# Designing a minibinder against 3-hydroxyacyl-ACP dehydratase

The target is 3-hydroxyacyl-ACP dehydratase from unclassified Bacteroidota.

Target sequence: MKDLAKIFELIPQRLPMVMVDEHIYTNENKTQTKFKIDNDSFFCEDGYLSEAGILENMAQSAATRLGYSYIAKAKGNPPIGIIATMQDIQILEFPKAGNDIFTEITFVDEIMGITLVDCKTFCNNKEIAFCKMKILLRE

Starting binder sequence: MSAEEYFKQLPERVDKAIELAEYLAENAEREEDRKALEEAVEELREVKRTGDQDLFAKVYTRVLGFSMGSGGNLELDFKN

Modelled complex:
Amino acid sequence: MKDLAKIFELIPQRLPMVMVDEHIYTNENKTQTKFKIDNDSFFCEDGYLSEAGILENMAQSAATRLGYSYIAKAKGNPPIGIIATMQDIQILEFPKAGNDIFTEITFVDEIMGITLVDCKTFCNNKEIAFCKMKILLRE
Amino acid sequence: MSAEEYFKQLPERVDKAIELAEYLAENAEREEDRKALEEAVEELREVKRTGDQDLFAKVYTRVLGFSMGSGGNLELDFKN
């Protein structure tokens, strides 16, 4: 039922490990993604998206921004983004399977090949999780 | 489910971590990664027997690093 063709152009993950359904937008500062929680996923526990699932969705949302930005510049192979840290991780609520979550990546800074982003995840218009990520670009 | 309630459910979290680690090990392209993930499975089985939350956090981080393509070097830091 999900049409993942566009996401597969942006990130390397494939089923059953893909945790982003839709790239909503990317601009200079922000990227937003959408994911509908599938109860049959490795990342669902007892009807809820797990800690690992939330973190994986955040990581893949950052990768979506990277993939989109690279394609917009009409480059050959996209750079490899390696997540070095996820810091200040705060999960306030674990969302129920069947719901959509929306993840917003905000560009903070880039210093000597390290990209810093903030990440917020929302379910039912409520922020349910937050972290900061350091991403290493390898070209 | 609230975050507080979720973190109290260690046995189920450990079972799902084992499932993920086994999947990643079966699909690892590098022998070093397979061995590291198989070791993680054994450590998670130890967590299941003992309830050792510190060991769980350490091993869980390593498994997630492999899941995200960062290998065993991913660092996670949770806010209290």

All structures and effects on binding described here are computed predictions, not laboratory measurements.

## 1. Ser2Pro, Arg13Asp and Leu64Arg

Binder Ser2 grazes target Leu92 and Phe94, Arg13 forms a salt bridge with target Glu51, and Leu64 rests on target Ala52. What happens with Ser2Pro, Arg13Asp and Leu64Arg together?

The design ranks about the same, so the starting sequence remains the baseline. Pro2 has no steady contact and Asp13 loses the bridge, but Arg64 now pairs with target Glu51. One bridge may compensate for the other.

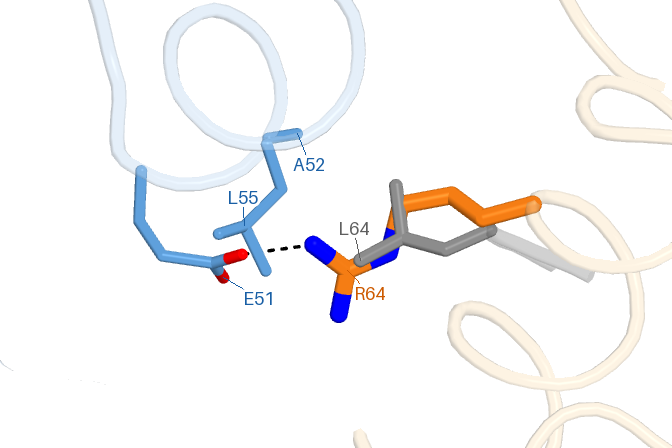
Leu64Arg near target Glu51, Ala52 and Leu55, with the old side chain gray, the new one orange and target residues blue. Throughout, dashed lines are the polar contacts of just the one model drawn; the text counts only contacts that most of the models share.

## 2. Leu76Glu

Leu76, on the binder's strand, lies against target Met86 and Ile89. How does Leu76Glu fare?

It ranks far lower and is discarded. Glutamate reaches the same residues, so the likely problem is chemistry: a charge gives up water to sit among hydrophobic side chains that cannot stabilize it.

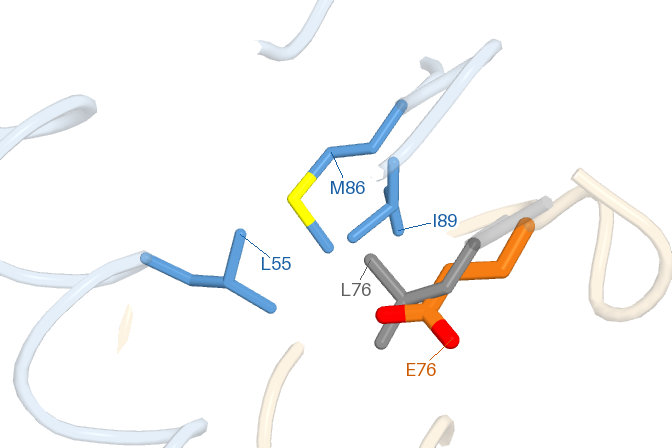
Leu76Glu beside target Leu55, Met86 and Ile89.

## 3. Ser67Lys, Glu75Gln and Phe78His

Binder Ser67 hydrogen-bonds to target Glu56, Glu75 pairs its backbone with target Ala84 and Met86, and Phe78 touches target Glu51 and Ile89. What do Ser67Lys, Glu75Gln and Phe78His do?

The combination ranks lower and is dropped. Gln75 keeps the pairing, Lys67 forms a salt bridge with target Glu56, and His78 hydrogen-bonds to target Glu51, which loses its bridge to binder Arg13. Crowding at position 67 or added polarity at 78 could be responsible, but neither is isolated.

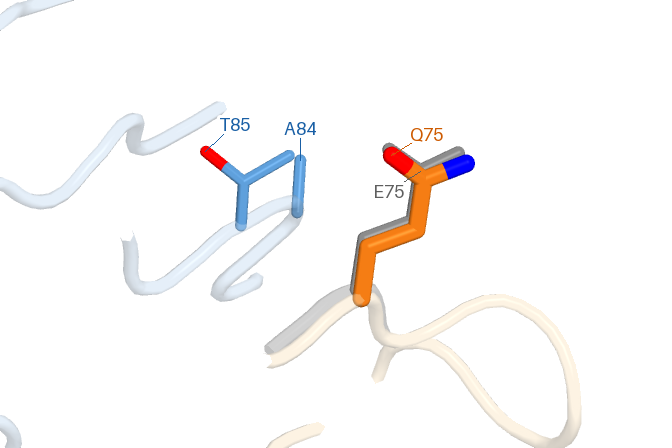
Glu75Gln beside target Ala84 and Thr85.

## 4. Tyr23Trp

Tyr23, in the binder's first helix, covers target Pro16, Met17 and Phe42. Does Tyr23Trp make a difference?

The ranking hardly moves, and tyrosine stays. Tryptophan covers the same residues, suggesting that either aromatic side chain suits this hydrophobic patch.

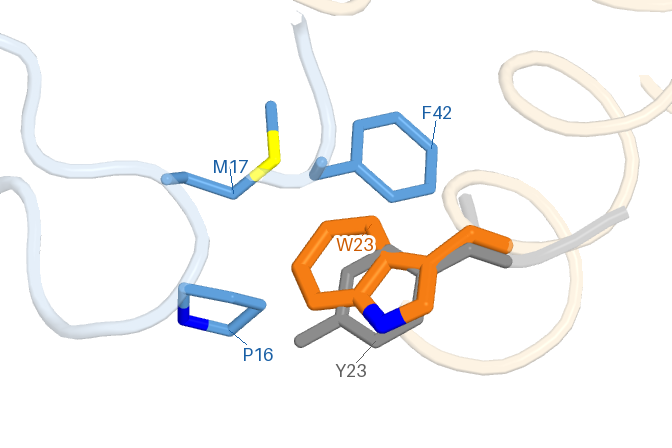
Tyr23Trp against target Pro16, Met17 and Phe42.

## 5. Arg13Lys

In the same helix, Arg13 has its salt bridge with target Glu51. What comes of Arg13Lys?

The design ranks higher and becomes the baseline. Lys13 bridges to target Glu45 as well as Glu51, although binder Met1 and Tyr6 lose some contacts. Lysine probably places its charge better between these acidic side chains.

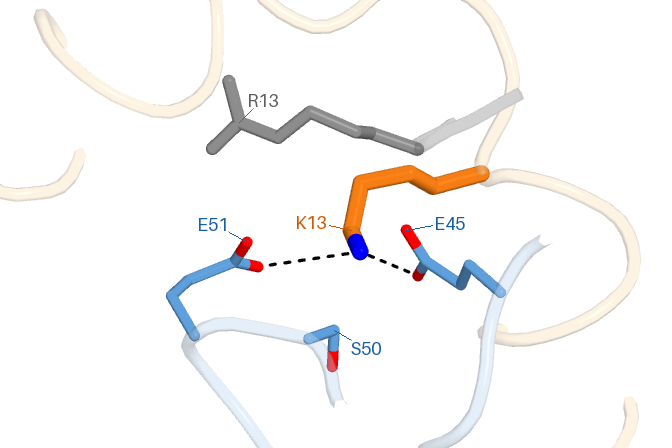
Arg13Lys near target Glu45, Ser50 and Glu51.

## 6. Asp77Glu

Asp77, on the binder's strand, makes backbone hydrogen bonds with target Met86, Asp88 and Ile89 and touches target Gln87. Does Asp77Glu matter?

It ranks higher and is carried forward. Glu77 makes the same contacts, so they do not explain the gain.

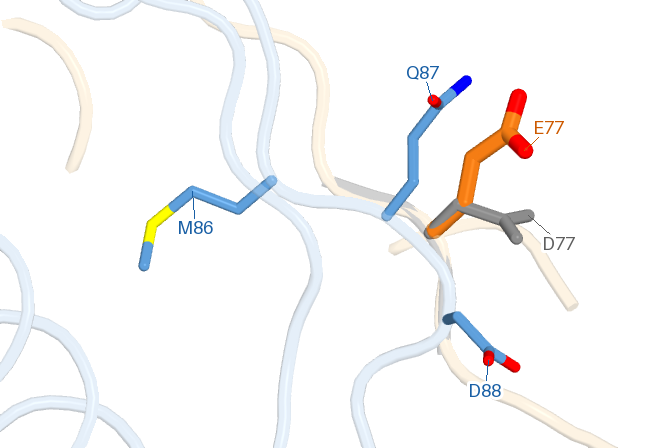
Asp77Glu alongside target Met86, Gln87 and Asp88.

## 7. Ser70Leu

From a binder loop, Ser70 hydrogen-bonds to the backbone of target Ile83. Where does Ser70Leu leave the design?

It ranks lower, so serine stays. Leu70 touches target Ile82 and Ala84, but the hydrogen bond disappears and binder Leu74 loses contact with target Ile83. The new hydrophobic contacts apparently fail to repay those losses.

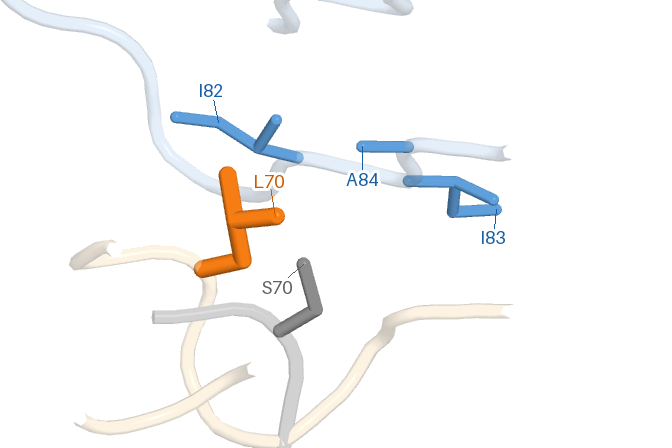
Ser70Leu near target Ile82, Ile83 and Ala84.

## 8. Ser67Asn

Ser67, in the binder's third helix, hydrogen-bonds to target Glu56. What is the effect of Ser67Asn?

This substitution ranks far lower and is rejected. Asn67 keeps a bond to target Glu56, while contacts shift elsewhere and binder Tyr23 leaves target Phe42. The site may have room only for a small side chain, though the contacts do not clearly account for so large a drop.

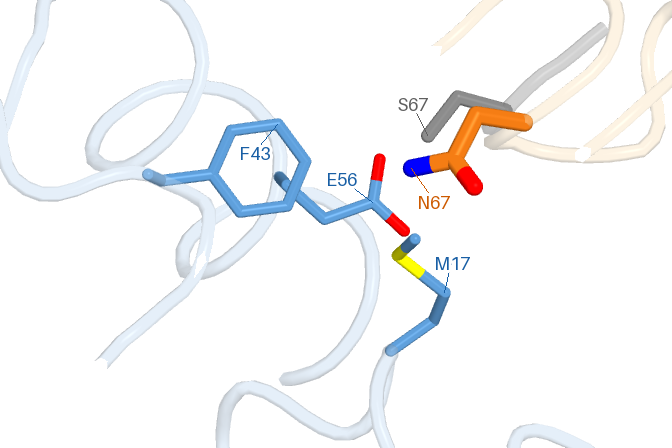
Ser67Asn among target Met17, Phe43 and Glu56.

## 9. Lys8Pro, Glu19Ala and Asn73Lys

In the binder's loops, Lys8 has no steady target contact and Asn73 grazes target Ala84, while helical Glu19 touches target Phe42. How do Lys8Pro, Glu19Ala and Asn73Lys fare?

Together they rank higher, and all join the baseline. Their own contacts are unchanged, but binder Glu12 gains contact with target Glu45 and Asp46, and binder Lys16 with target Phe42. Alanine may suit the aromatic neighbor better than a charge does, or proline may stiffen its loop; this step cannot assign the credit.

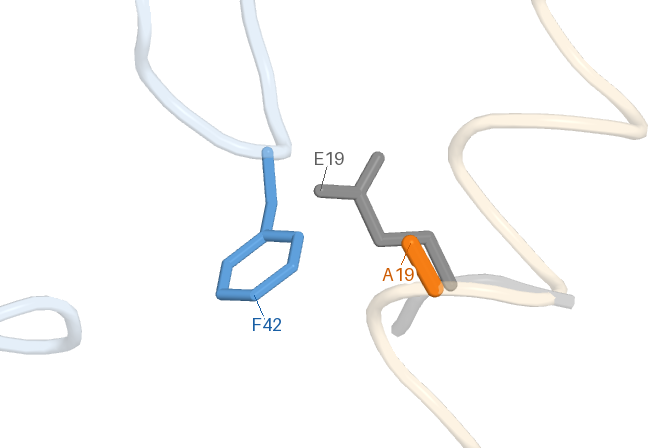
Glu19Ala beside target Phe42.

## 10. Glu12Leu, Leu74Arg and Lys79Phe

Binder Glu12 contacts target Glu45 and Asp46, and Leu74 rests on target Ile83. Binder Lys79 touches target Asp88 and Gln90 and pairs with the backbone of target Ile89. What follows from Glu12Leu, Leu74Arg and Lys79Phe?

The variant ranks far lower and is dropped. It cannot be placed reliably on the target, so its contacts are unknown. Putting a charge at hydrophobic position 74 is one plausible cause.

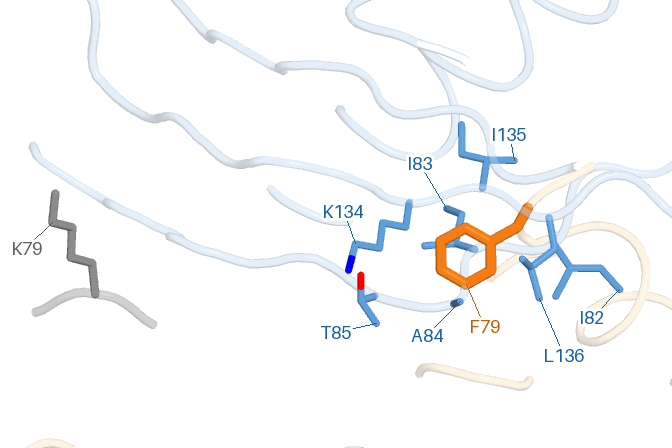
Lys79Phe, with the variant overlaid on the earlier pose, near target Ile82 to Thr85 and Lys134 to Leu136.

## 11. Glu12Arg, Leu20Lys and Tyr60Arg

Binder Glu12 meets target Glu45 and Asp46, Leu20 nestles among target Met17, Phe42 and Phe43, and Tyr60 touches target Ala52. What do Glu12Arg, Leu20Lys and Tyr60Arg bring?

The result ranks far lower, leaving the baseline intact. Arg12 forms a salt bridge with target Asp46, but Lys20 sits in the hydrophobic patch, Arg60 only grazes target Glu51, and binder Lys13 loses its bridges. The charge at position 20 and the lost bridges may both contribute.

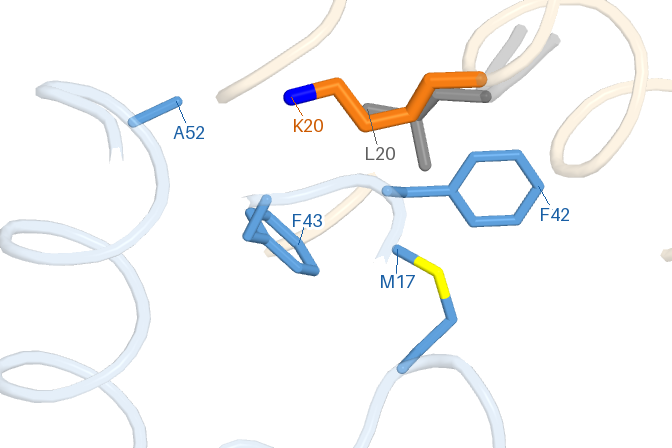
Leu20Lys among target Met17, Phe42, Phe43 and Ala52.

## 12. Glu12Leu

Glu12, in the binder's first helix, touches target Glu45 and hydrogen-bonds to the backbone of target Asp46. What does Glu12Leu do alone?

It ranks lower and is not kept. Leu12 finds no steady contact, probably because a nonpolar side chain offers little to this polar stretch of target loop.

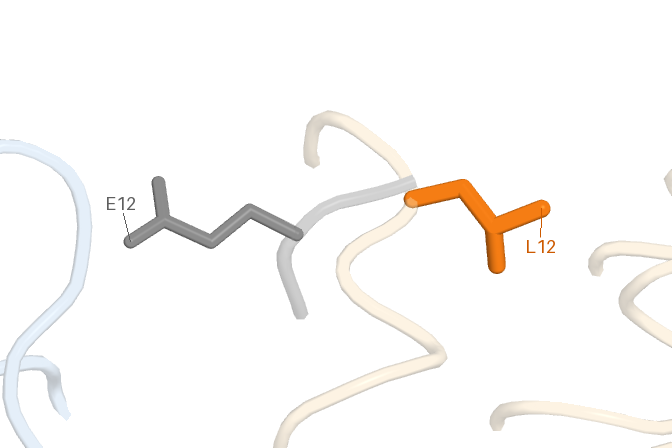
Glu12Leu, with the old binder overlaid on the new pose and no target residue near enough to draw.

## 13. Glu75Asp

Glu75, on the binder's strand, pairs with the backbone of target Ala84 and Met86. How does the design respond to Glu75Asp?

It ranks about level, and glutamate stays. Asp75 keeps the pairing and also touches target Thr85. Side-chain length probably matters little because the backbone supplies the bonds.

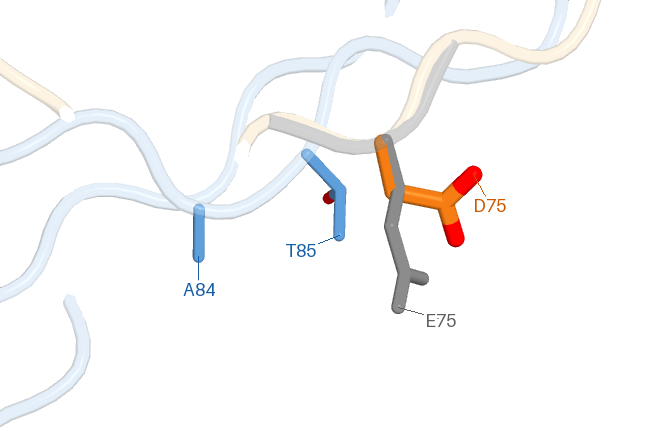
Glu75Asp beside target Ala84 and Thr85.

## 14. Leu74Ser

Just before the binder's strand, Leu74 leans on target Ile83. What happens with Leu74Ser?

The design ranks far lower and is discarded, with no reliable placement on the target. Leucine's hydrophobic contact may anchor the start of the strand, and its loss could also help explain step 10.

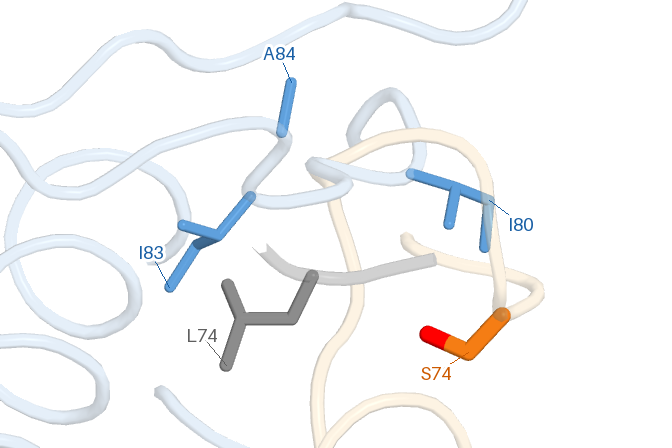
Leu74Ser, with the variant overlaid on the earlier pose, near target Ile80, Ile83 and Ala84.

## 15. Tyr60Arg, Leu76Arg and Glu77Asn

Binder Tyr60 touches target Ala52, Leu76 fits against target Leu55, Met86 and Ile89, and Glu77 bonds to the backbone of target Met86, Asp88 and Ile89. How do Tyr60Arg, Leu76Arg and Glu77Asn compare?

They rank far lower and are set aside. No trustworthy arrangement of the complex emerges. A charge at position 76 is a suspect, as in step 2, but the other substitutions may share the blame.

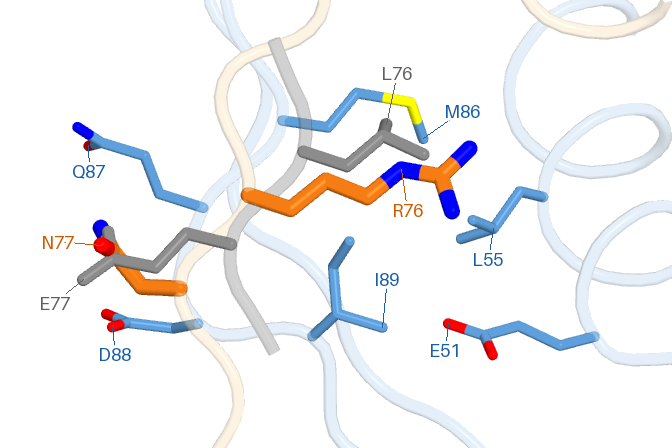
Glu77Asn and Leu76Arg near target Glu51, Leu55 and Met86 to Ile89.

## 16. Tyr23Leu

Binder Tyr23 spans target Pro16, Met17 and Phe42. What does Tyr23Leu change?

The variant ranks lower, so tyrosine remains. Leu23 reaches only target Phe42, and binder Glu12 and Lys16 also lose contacts. Since tryptophan is tolerated in step 4, this patch seems to need the breadth of an aromatic ring.

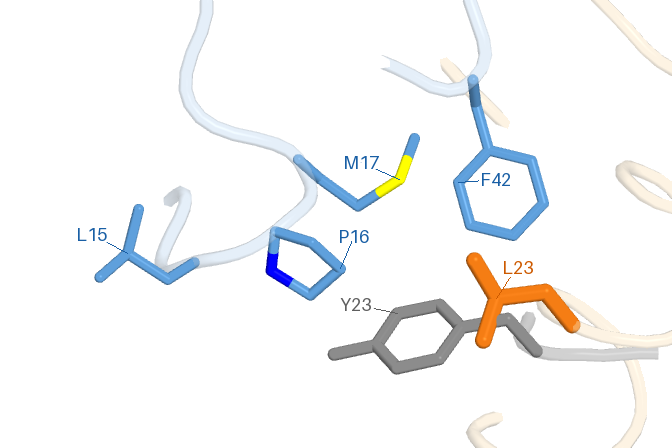
Tyr23Leu near target Leu15, Pro16, Met17 and Phe42.

## 17. Glu12Arg

Binder Glu12 lies against target Glu45 and bonds to the backbone of target Asp46. What if Glu12Arg reverses its charge?

The ranking is essentially unchanged, and the baseline stands. Arg12 trades those contacts for a salt bridge with target Asp46. Read with step 12, this suggests that a polar link matters more than the sign of the charge. It also points to the other substitutions as the likelier trouble in step 11.

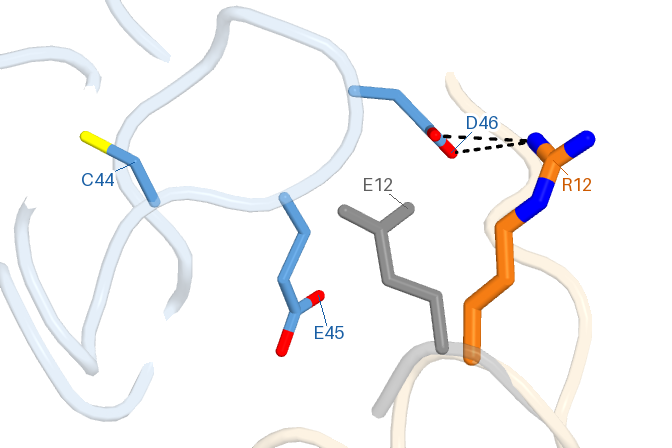
Glu12Arg near target Cys44, Glu45 and Asp46.

## 18. Glu12Phe, Leu76Ser and Phe78Tyr

Binder Glu12 contacts target Glu45 and Asp46, Leu76 meets target Leu55, Met86 and Ile89, and Phe78 touches target Glu51 and Ile89. Where do Glu12Phe, Leu76Ser and Phe78Tyr lead?

This design ranks far lower and is rejected. Its position on the target is uncertain. Losing both a polar link at position 12 and hydrophobic bulk at 76 would fit earlier steps, although the effects cannot be separated.

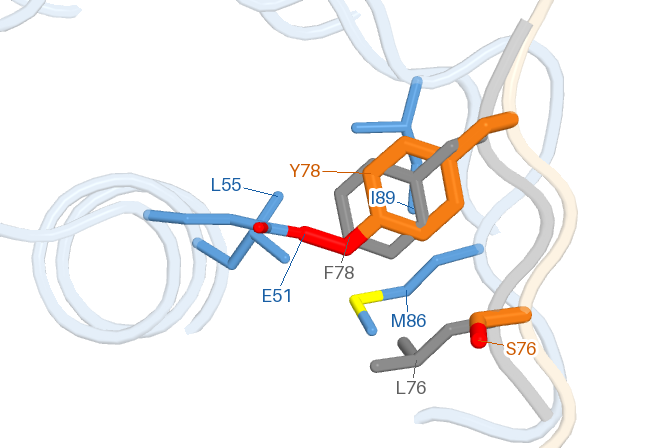
Phe78Tyr and Leu76Ser near target Glu51, Leu55, Met86 and Ile89.

## 19. Ala19Ser, Tyr23Leu and Lys79Arg

Binder Ala19 touches target Phe42, Tyr23 covers target Pro16, Met17 and Phe42, and Lys79 lies along target Asp88 to Gln90. What results from Ala19Ser, Tyr23Leu and Lys79Arg?

The combination ranks lower and is not adopted. Ser19 keeps its contact, and Arg79 adds a salt bridge to target Asp88 and a hydrogen bond to target Gln90. However, Leu23 again reaches only target Phe42, and step 16 suggests that this substitution alone could explain the decline.

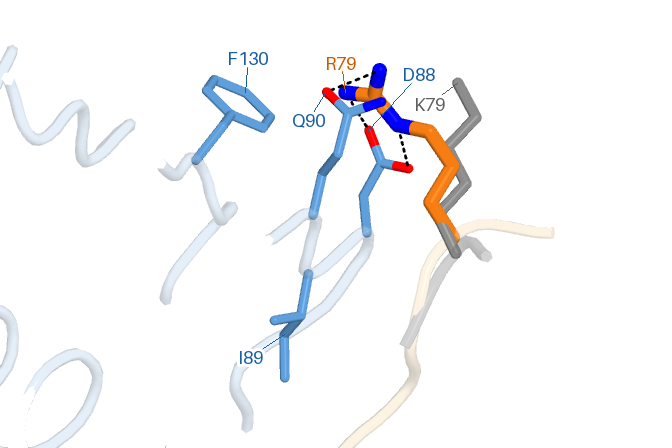
Lys79Arg near target Asp88, Ile89, Gln90 and Phe130.

## What the target wants from a binder

The best design carries Lys8Pro, Arg13Lys, Glu19Ala, Asn73Lys and Asp77Glu. It ranks far higher than the start, and its interface is predicted with confidence.

Final binder sequence: MSAEEYFPQLPEKVDKAIALAEYLAENAEREEDRKALEEAVEELREVKRTGDQDLFAKVYTRVLGFSMGSGGKLELEFKN

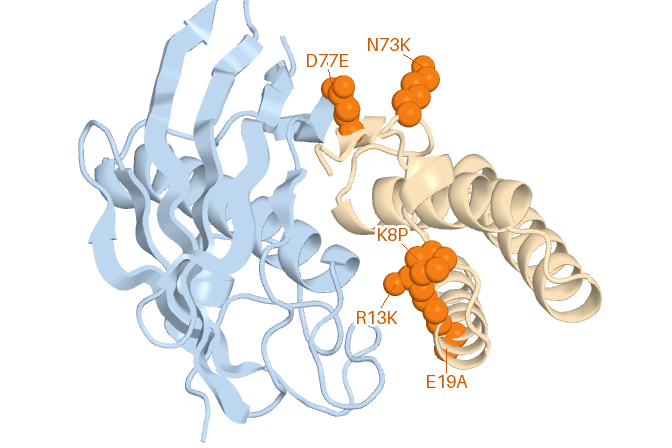
The whole final complex, with the target pale blue, the binder pale orange and side chains that differ from the start as orange spheres.

The predictions favor a binder strand whose backbone, at positions 75, 77 and neighboring 79, pairs with the target between Ala84 and Ile89. Glutamate is preferred to aspartate at 77, while either serves at 75. Hydrophobic side chains appear to secure this pairing: Leu74 on target Ile83, and Leu76 on target Leu55, Met86 and Ile89. Binder Met68 and Phe78 add nearby packing, though neither is tested alone.

On the first helix, the predictions favor an aromatic residue at 23 over target Pro16, Met17 and Phe42, with binder Ala19 and Leu20 extending the nonpolar face. They also favor lysine at 13, between target Glu45 and Glu51, and a long polar side chain at 12 that reaches target Asp46. Farther along the binder, serine is preferred at 67 and 70, bonding to target Glu56 and the backbone of target Ile83, respectively.

The changes to avoid, by these predictions, are charged or small polar residues at the hydrophobic anchors, larger residues in place of those serines, and leucine at 12 or 23. New salt bridges do not by themselves make a design rank higher.